The target is an archaeal sulfurtransferase of the TusA family, with this sequence: MRSDDFLDVKGKTCPMPVLLTKKKIKTLEPGKILEIIGDFPPAKKNIQNFLNINGHEVLDIQEEEGVYHIYTKKEG

The starting binder is an antibody Fv, with these chains: VH: EVQLVQSGAEVKKPGASVKVSCKASGYTFKLSSTHWVRQAPGQGLEWIGGIDLFLDDTKYRQKFQGRVTMTADTSTSTVYMELSSLRSEDTAVYYCARLPVPYGDGTPTGALDVWGQGTLVTVSS VL: DVQVTQSPSSLSASVGDRVTITCRSSQSLQKFNLNTVLSWYLHKPGKAPQLLIYEASNRASGVPDRFSGSGSGTDFTLTISSLQPEDFATYYCMQLPKGPYTFGQGTKVEIK

Here is the predicted structure of the unmutated complex.
């Protein structure tokens, strides 16, 4: 899946993956797709919850070898 | 341990302003957001707006846009809500509440988990 | 804006009764592989609201297991399996897929 920007939070543990996602997605124009790349399993759920709370559509989640890729479209 | 303590009751005349404080303790204030909710007599709960300290951002319900300002003082861990051009229908109990950051420790997400005790604001001529 | 509507607006019940309160949203709250972002609160006169349920079904810390939440999409339910004297209160649902956050109009649970 293609993305317009990405955020790499591999190596980060809670709460930083969610907080960095929050900060990064604020910089995008509405309708743009952010790819979030991480490897800490508890943060995967927390990132998804944050996106849902703020109305950002989760388009796809791909995972390979413990690294997840969350694709989200900024609300707007 | 997590607490929000609000300033005391206020009596105001129509056209005046009120500033209510909400002092936080027991959590990392700068990483959180604080929201304001009111309840007028005989009415339900109504969200007014919120301030996100990590993003340095405010959001207000449209009906309050232009009359409400939310600010914070990180040195005292205090959030303020100022409502101007008061009308009798602004008579209500005003609450502050925390929207917590998920630390992965069972902290509630997507909900207002800790509330202040409420501040009665009475607007009368 | 997403609106949420509770039913009933009030109900009378006795200690020990099973009580069910519903909340219906004007738009689906479940998006794209995520749990719903609906919460339930208890509110008594003279006290601050108290969080009961977050993410539609998770009990907040210290909330008795007689409280349960369920539902997804547009329809959500708070259930009190055996009403206790301290449960007579007004209950609110709240949604927050994005601001503005909106509360239901409330459901007053009164002693019969």
């Amino acid at each position: 899946m293609r993305s317009d920007d990405f955020l790499d939070v591999k190596g980060k543990t809670c709460p930083m993956p969610v907080l960095l996602t929050k900060k990064k997605i604020k910089t995008l124009e509405p309708g743009k797709i952010l790819e979030i790349i991480g490897d800490f399993p508890p943060a995967k759920k927390n990132i998804q919850n944050f996106l849902n709370i703020n109305g950002h559509e989760v388009l796809d989640i791909q995972e390979e070898e413990g690294v997840y890729h969350i694709y989200t479209k900024k609300e707007g | 341990e997590v607490q929000l303590v609000q300033s005391g009751a206020e009596v105001k005349k129509p056209g005046a302003s009120v500033k209510v404080s909400c002092k936080a303790s027991g959590y990392t204030f700068k990483l959180s957001s604080t929201h304001w909710v009111r309840q007028a007599p005989g009415q339900g709960l109504e969200w007014i707006g919120g301030i996100d300290l990590f993003l340095d951002d405010t959001k207000y319900r449209q009906k309050f846009q232009g009359r409400v300002t939310m600010t914070a003082d990180t040195s005292t861990s205090t959030v303020y809500m100022e409502l101007s051009s008061l009308r009798s229908e602004d008579t209500a109990v005003y609450y502050c509440a925390r929207l917590p950051v998920p630390y992965g420790d069972g902290t509630p997400t997507g909900a207002l988990d800790v509330w202040g005790q409420g501040t009665l604001v009475t607007v009368s001529s | 804006d997403v609106q949420v509507t509770q039913s009933p607006s009030s109900l009378s019940a006795s200690v020990g009764d099973r009580v069910t309160i519903t909340c219906r949203s004007s738009q689906s709250l479940q998006k794209f592989n995520l749990n719903t972002v609906l919460s339930w609160y208890l509110h008594k006169p003279g006290k601050a609201p108290q969080l009961l349920i977050y993410e539609a079904s998770n009990r907040a810390s210290g909330v008795p297991d007689r409280f349960s939440g369920s539902g997804s999409g547009t329809d959500f339910t708070l259930t009190i399996s055996s009403l206790q004297p301290e449960d007579f209160a007004t209950y609110y649902c709240m949604q927050l897929p994005k601001g503005p956050y909106t509360f239901g109009q409330g459901t007053k649970v009164e002693i019969k």

The site spans two helical stretches of the target and a neighbouring strand. One stretch presents the nonpolar P15, V18 and L19 beside the basic K22, K23 and K26. The other is rich in amides (N46, Q48, N49 and N52), with I53 at its end, and leads through a short loop into the strand from E57 to I61. VH mainly covers the first stretch, and VL the second and the strand.

Binder residues always carry a VH or VL label, and unlabelled residues are the target's. Numbering is sequential along each chain and follows no antibody scheme. All structures and binding effects here are computed, not measured.

The first variant combines L to Y at VH position 31 with F to Y at VL position 32. The leucine, in CDR-H1, rests on L19, and the phenylalanine, in CDR-L1, lies against E57. The pair ranks better and becomes the current lead. VH Y31 reaches P15 and M16 as well as L19, while VL Y32 stays on E57 and VL L34 loses contact with Q48. Broader coverage of the nonpolar patch may explain the gain, though neither substitution is tested alone.

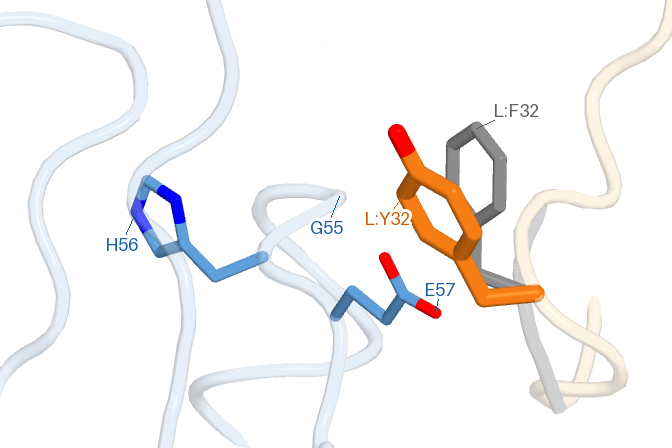
F to Y at VL position 32, with the old binder laid onto the new pose, shows the old side chain in gray, the new in orange and target G55, H56 and E57 in blue. Here and below, any dashes link polar atoms that lie close in one sampled model; the text counts only contacts that most of the models share.

D to F at VH position 52 comes with N to D at VL position 35. The original aspartate forms a salt bridge with K22, and the asparagine's backbone hydrogen-bonds to N52. Computed binding goes down sharply, and the lead stands. The variant cannot be placed reliably on the target. Removing the countercharge to K22 is a plausible cause, but the new charge on VL may contribute.

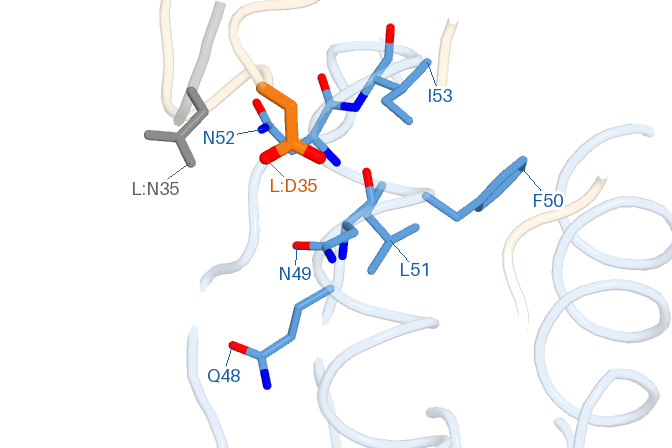
N to D at VL position 35 is shown beside target Q48 through I53, with the variant laid onto the earlier pose.

The next substitutions are Y to T at VL position 32, where the ring lies on E57, and L to Y at VL position 96, which only grazes I53. Together they are predicted to be harmless but bring no gain, so the lead is kept. Neither new residue holds a consistent contact, suggesting that the two lost contacts contribute little.

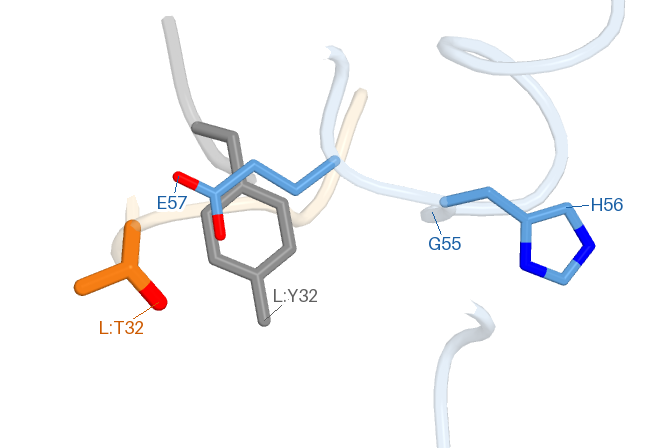
Y to T at VL position 32 appears with target G55, H56 and E57.

L to F at VH position 55 is paired with T to D at VH position 109. The leucine sits against K22 and K23, and the threonine brushes I53. This variant ranks far worse and is dropped. With no dependable model of the complex, crowding by the rigid ring and a carboxylate beside nonpolar I53 both remain possible causes.

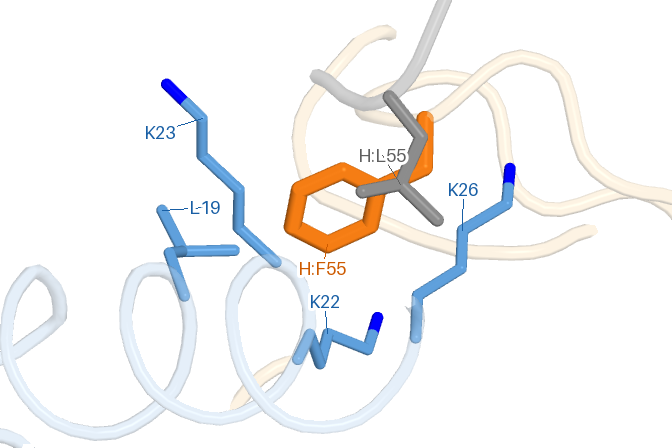
L to F at VH position 55 is drawn among target L19, K22, K23 and K26.

In CDR-H3, P to H at VH position 102 accompanies Y to H at VH position 103. The proline contacts V18 and N46, and the tyrosine covers P15. The variant ranks lower than the lead, and its placement is uncertain. Losing proline may loosen the loop, and the polar imidazoles may suit P15 and V18 poorly.

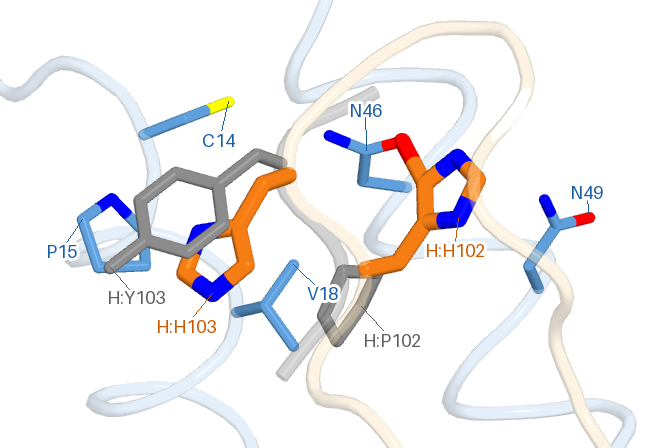
P to H at VH position 102 and Y to H at VH position 103 appear with target P15, V18, N46 and N49.

Y to I at VH position 31 replaces the ring on P15, M16 and L19, while D to E at VH position 52 lengthens the partner of K22. The combination is predicted to be very harmful and yields no trustworthy pose. Since glutamate keeps the charge, the salt bridge may need a precise reach, or the loss of the ring may share the blame.

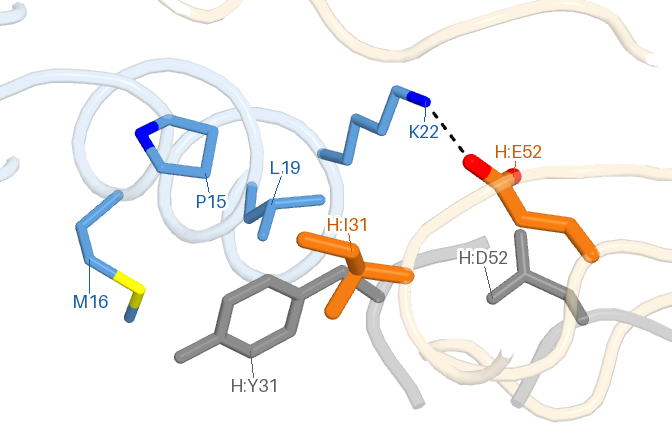
Y to I at VH position 31 and D to E at VH position 52 appear with target P15, M16, L19 and K22.

Another variant joins G to I at VH position 110 with N to L at VL position 35. The glycine scarcely meets I53, and the asparagine bonds through its backbone to N52. Computed binding goes down. VH I110 now lies on I53 and VL L35 on N49, but the binder shifts, the hydrogen bond disappears and VH P102 leaves V18. The added nonpolar contact apparently fails to repay what it displaces.

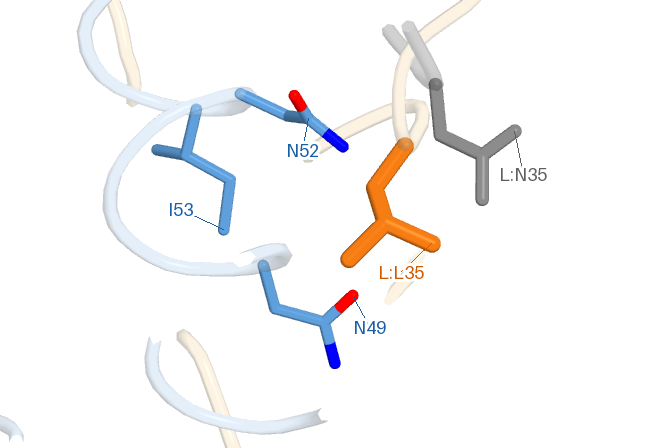
N to L at VL position 35 is shown with target N49, N52 and I53.

Y to L at VH position 103 is tested with P to M at VL position 97. The tyrosine rests on P15, and the CDR-L3 proline lightly touches I53 and N54. The result ranks worse. VH L103 still meets P15, VL M97 makes only glancing contacts, and VH P102 loses V18. Either the aromatic ring or the rigid proline may help hold its loop in place.

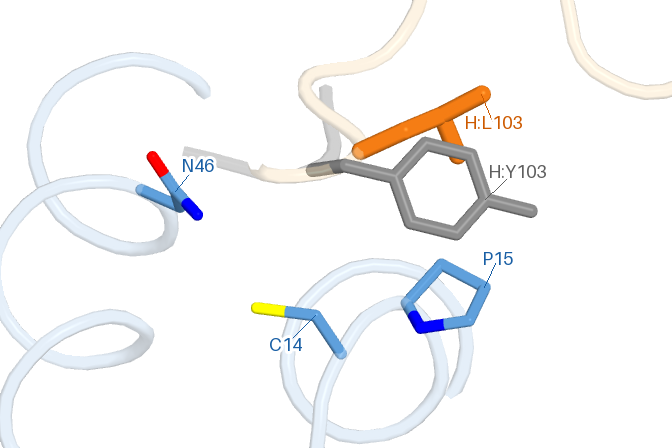
Y to L at VH position 103 is drawn beside target C14, P15 and N46.

D to K at VH position 57 and K to Y at VL position 98 alter residues that form salt bridges with K26 and E75, respectively. The pair is predicted to be harmful. VH K57 lies against K26, bringing two positive charges together, while VL Y98 finds no lasting partner and VH P102 slips off V18. Poorer charge matching is the likely reason.

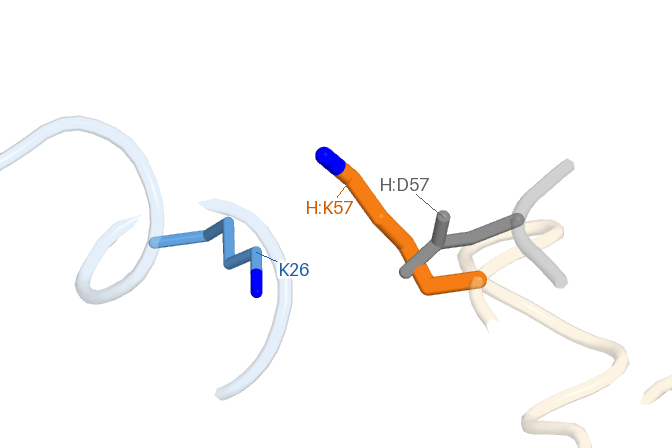
D to K at VH position 57 is shown with target K26.

T to K at VH position 109 goes with P to L at VL position 97. Both original residues skim I53, and the proline also skims N54. The variant ranks far lower, with no well-defined binding mode. Such faint contacts do not explain so large a loss, which may instead reflect loop shape or a lack of room.

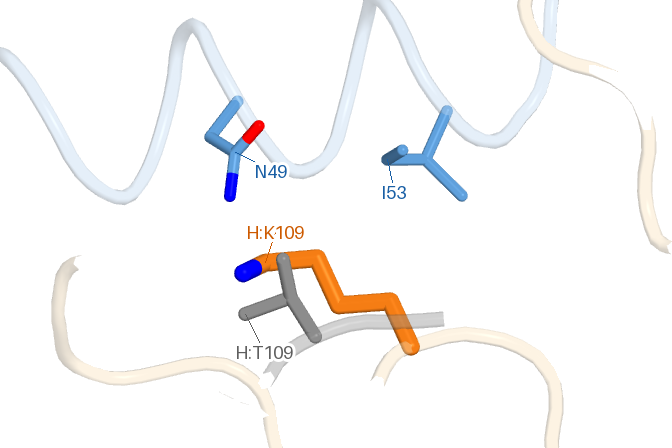
T to K at VH position 109 appears beside target N49 and I53.

Next, D to Y at VH position 57 replaces the acid paired with K26, and Y to V at VH position 103 replaces the ring on P15. Computed binding goes down steeply. The complex is too uncertain for contacts to be read, but tyrosine offers no countercharge, and valine may be too short to cover P15.

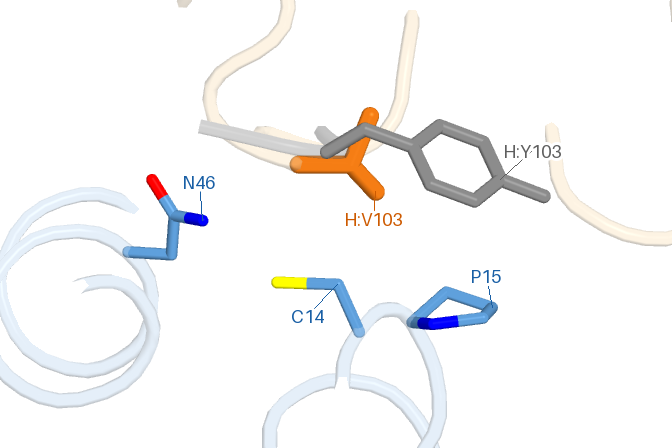
Y to V at VH position 103 is shown with target C14, P15 and N46.

A single substitution, V to Y at VL position 37, enlarges a side chain that rests on I53. It ranks worse, leaving the lead unchanged. The tyrosine hydrogen-bonds to both the side chain and backbone of N49 and contacts N52 and I53, while VL L34 regains Q48. These richer contacts do not account for the outcome; fitting in the large polar ring may carry a cost in strain or desolvation.

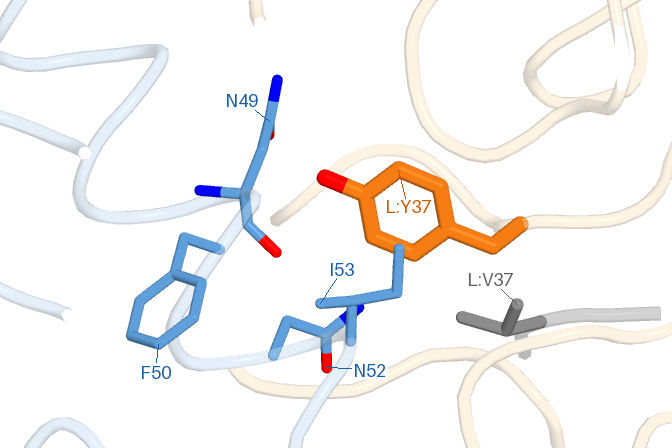
V to Y at VL position 37 is drawn with target N49, F50, N52 and I53.

In CDR-H2, D to Q at VH position 52 is combined with L to M at VH position 55. The aspartate pairs with K22, and the leucine lies along K22 and K23. The variant ranks far worse and has no reliable pose. Replacing VH D52 with F, E or Q thus coincides with a large loss each time, which points to a need for aspartate, although a second substitution is always present.

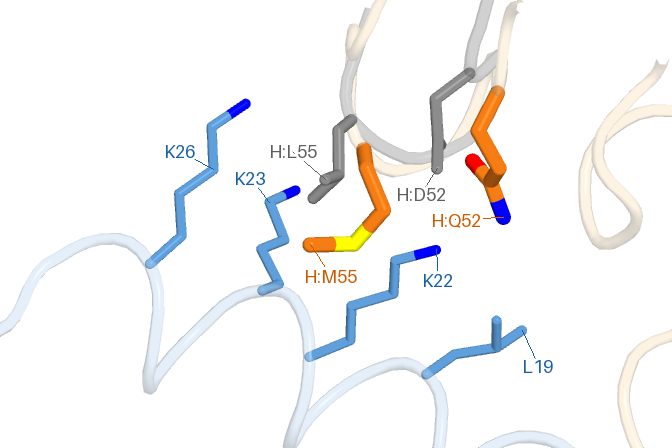
D to Q at VH position 52 and L to M at VH position 55 appear with target L19, K22, K23 and K26.

Y to K at VL position 32, made alone, exchanges the ring on E57 for a flexible, positively charged chain. Computed binding goes up, and this variant becomes the current lead. VL K32 hydrogen-bonds to the backbone of L59, and the binder shifts. VH P102 trades V18 for N49 and F50, and the backbone of VH Y103 bonds to N46. Meanwhile VH V101 leaves L19, and VH D57 loses its bridge to K26. The lysine probably supplies a donor that can reach a free carbonyl on the strand, favouring a better overall fit.

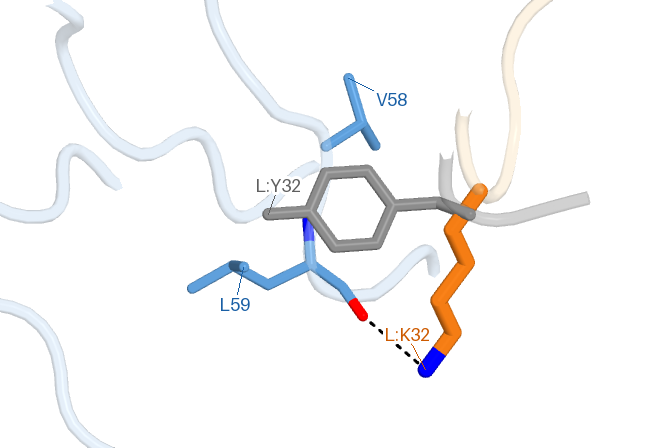
Y to K at VL position 32 is shown with target V58 and L59, with the old binder laid onto the new pose.

On this lead, K to R at VL position 31 joins V to L at VL position 37. The lysine hydrogen-bonds to the side chain and backbone of N52, which the valine only just reaches. The pair is predicted to be helpful and is carried forward as the current lead. VL R31 keeps a bond to N52, lies against G55 and bonds to the backbone of H56, while VL L37 settles on N52 and I53. The guanidinium may bridge helix and loop, and the leucine may fill a small gap, but their contributions cannot be separated.

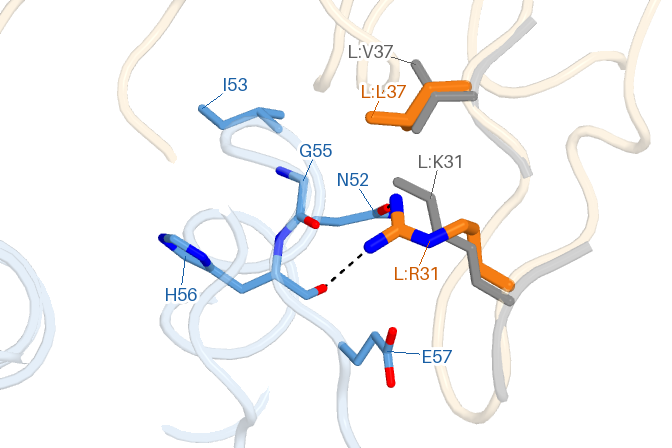
K to R at VL position 31 and V to L at VL position 37 appear with target N52, I53, G55 and H56.

R to K at VL position 31 is then paired with K to Y at VL position 32. The arginine engages N52, G55 and H56, and VL K32 bonds to the L59 backbone. This variant ranks far below the lead. VL K31 makes only faint contacts, and VL Y32 lies on V58 and D60. In the shifted pose, VH V101 gains P15 and L19 and VH T109 bonds to N49, but VH P102 leaves N49 and F50 and VL N33 loses its bond to Q48. The lost CDR-L1 hydrogen bonds likely outweigh the gains.

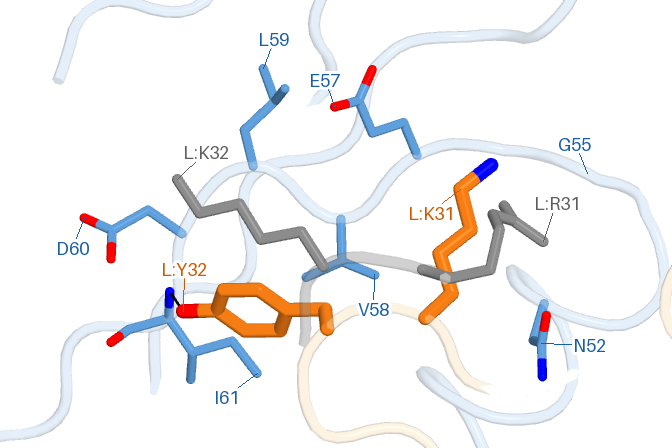
R to K at VL position 31 and K to Y at VL position 32 appear with target N52, G55 and E57 through I61.

K to Y at VL position 32 is also tried with L to G at VL position 37, changing the donor to L59 and the side chain on N52 and I53. The combination ranks worse. VL Y32 rests on V58, and VL G37 hardly reaches I53. The binder moves, restoring the VH D57 bridge and the VH V101 contacts but parting VH P102 from N49 and F50 and breaking the bond from VL R31 to N52. Looser anchoring of CDR-L1 is a reasonable explanation.

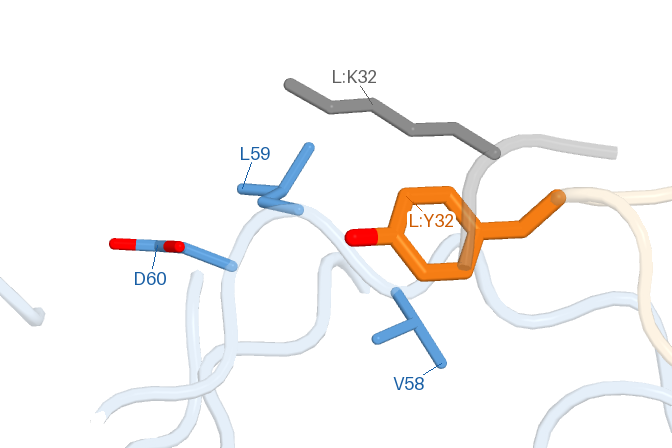
K to Y at VL position 32 is drawn beside target V58, L59 and D60.

Made by itself, K to Y at VL position 32 replaces only the residue bonded to the L59 backbone. Computed binding goes down by a wide margin. The tyrosine touches V58 and L59 without that bond, and VL N33 loses both its packing and its hydrogen bond with V58. The lysine therefore seems to secure its neighbour on the strand too. Because the loss is milder when glycine also occupies VL position 37, the effects within this loop probably depend on one another.

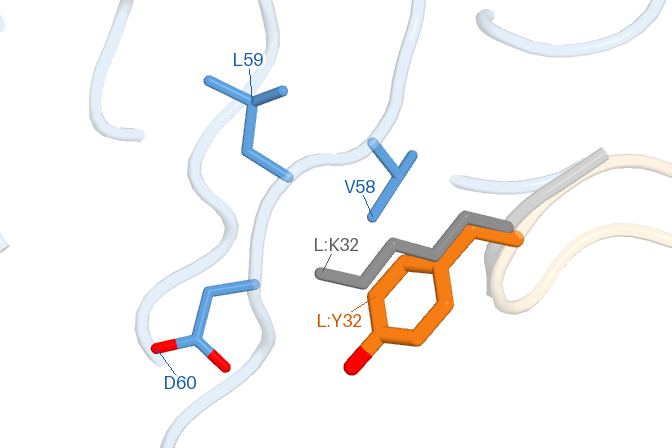
The single substitution K to Y at VL position 32 is shown with target V58, L59 and D60.

The best design overall carries L to Y at VH position 31, K to R at VL position 31, F to K at VL position 32 and V to L at VL position 37. It ranks far better than the start, and its interface is modelled with confidence. Its chains are: VH: EVQLVQSGAEVKKPGASVKVSCKASGYTFKYSSTHWVRQAPGQGLEWIGGIDLFLDDTKYRQKFQGRVTMTADTSTSTVYMELSSLRSEDTAVYYCARLPVPYGDGTPTGALDVWGQGTLVTVSS VL: DVQVTQSPSSLSASVGDRVTITCRSSQSLQRKNLNTLLSWYLHKPGKAPQLLIYEASNRASGVPDRFSGSGSGTDFTLTISSLQPEDFATYYCMQLPKGPYTFGQGTKVEIK

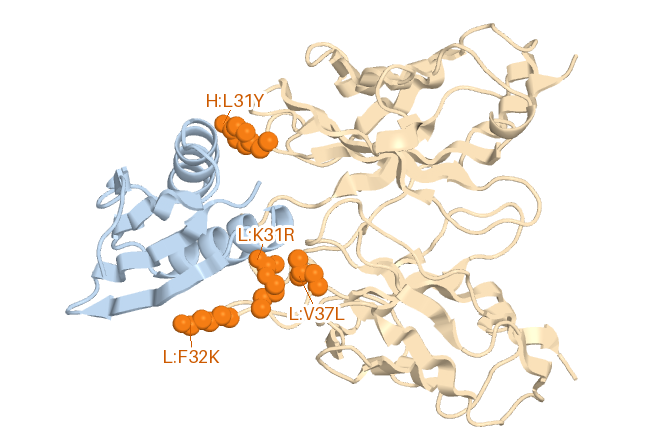
The whole final complex shows the target in pale blue, the binder in pale orange and the side chains that differ from the start as orange spheres.

Against this target, the predictions favor a CDR-L1 that hydrogen-bonds to the target's backbone. The clearest preference is lysine over tyrosine at VL position 32, reaching L59, flanked by VL R31 at N52 and H56 and by VL N33 at V58. Along the amide-rich helix, they favor keeping VL N35 and a modest aliphatic side chain at VL position 37, where tyrosine ranks below valine despite making more contacts.

On VH, where the evidence comes from paired substitutions, they favor tyrosines at positions 31 and 103 over the nonpolar patch around P15, proline at 102, aspartate at 52 opposite K22, and leucine at 55 against K22 and K23. The changes to avoid are replacing that aspartate, putting a positive charge beside K26, placing either charge at VH position 109, and exchanging VH P102 or VL P97 for larger, more flexible residues.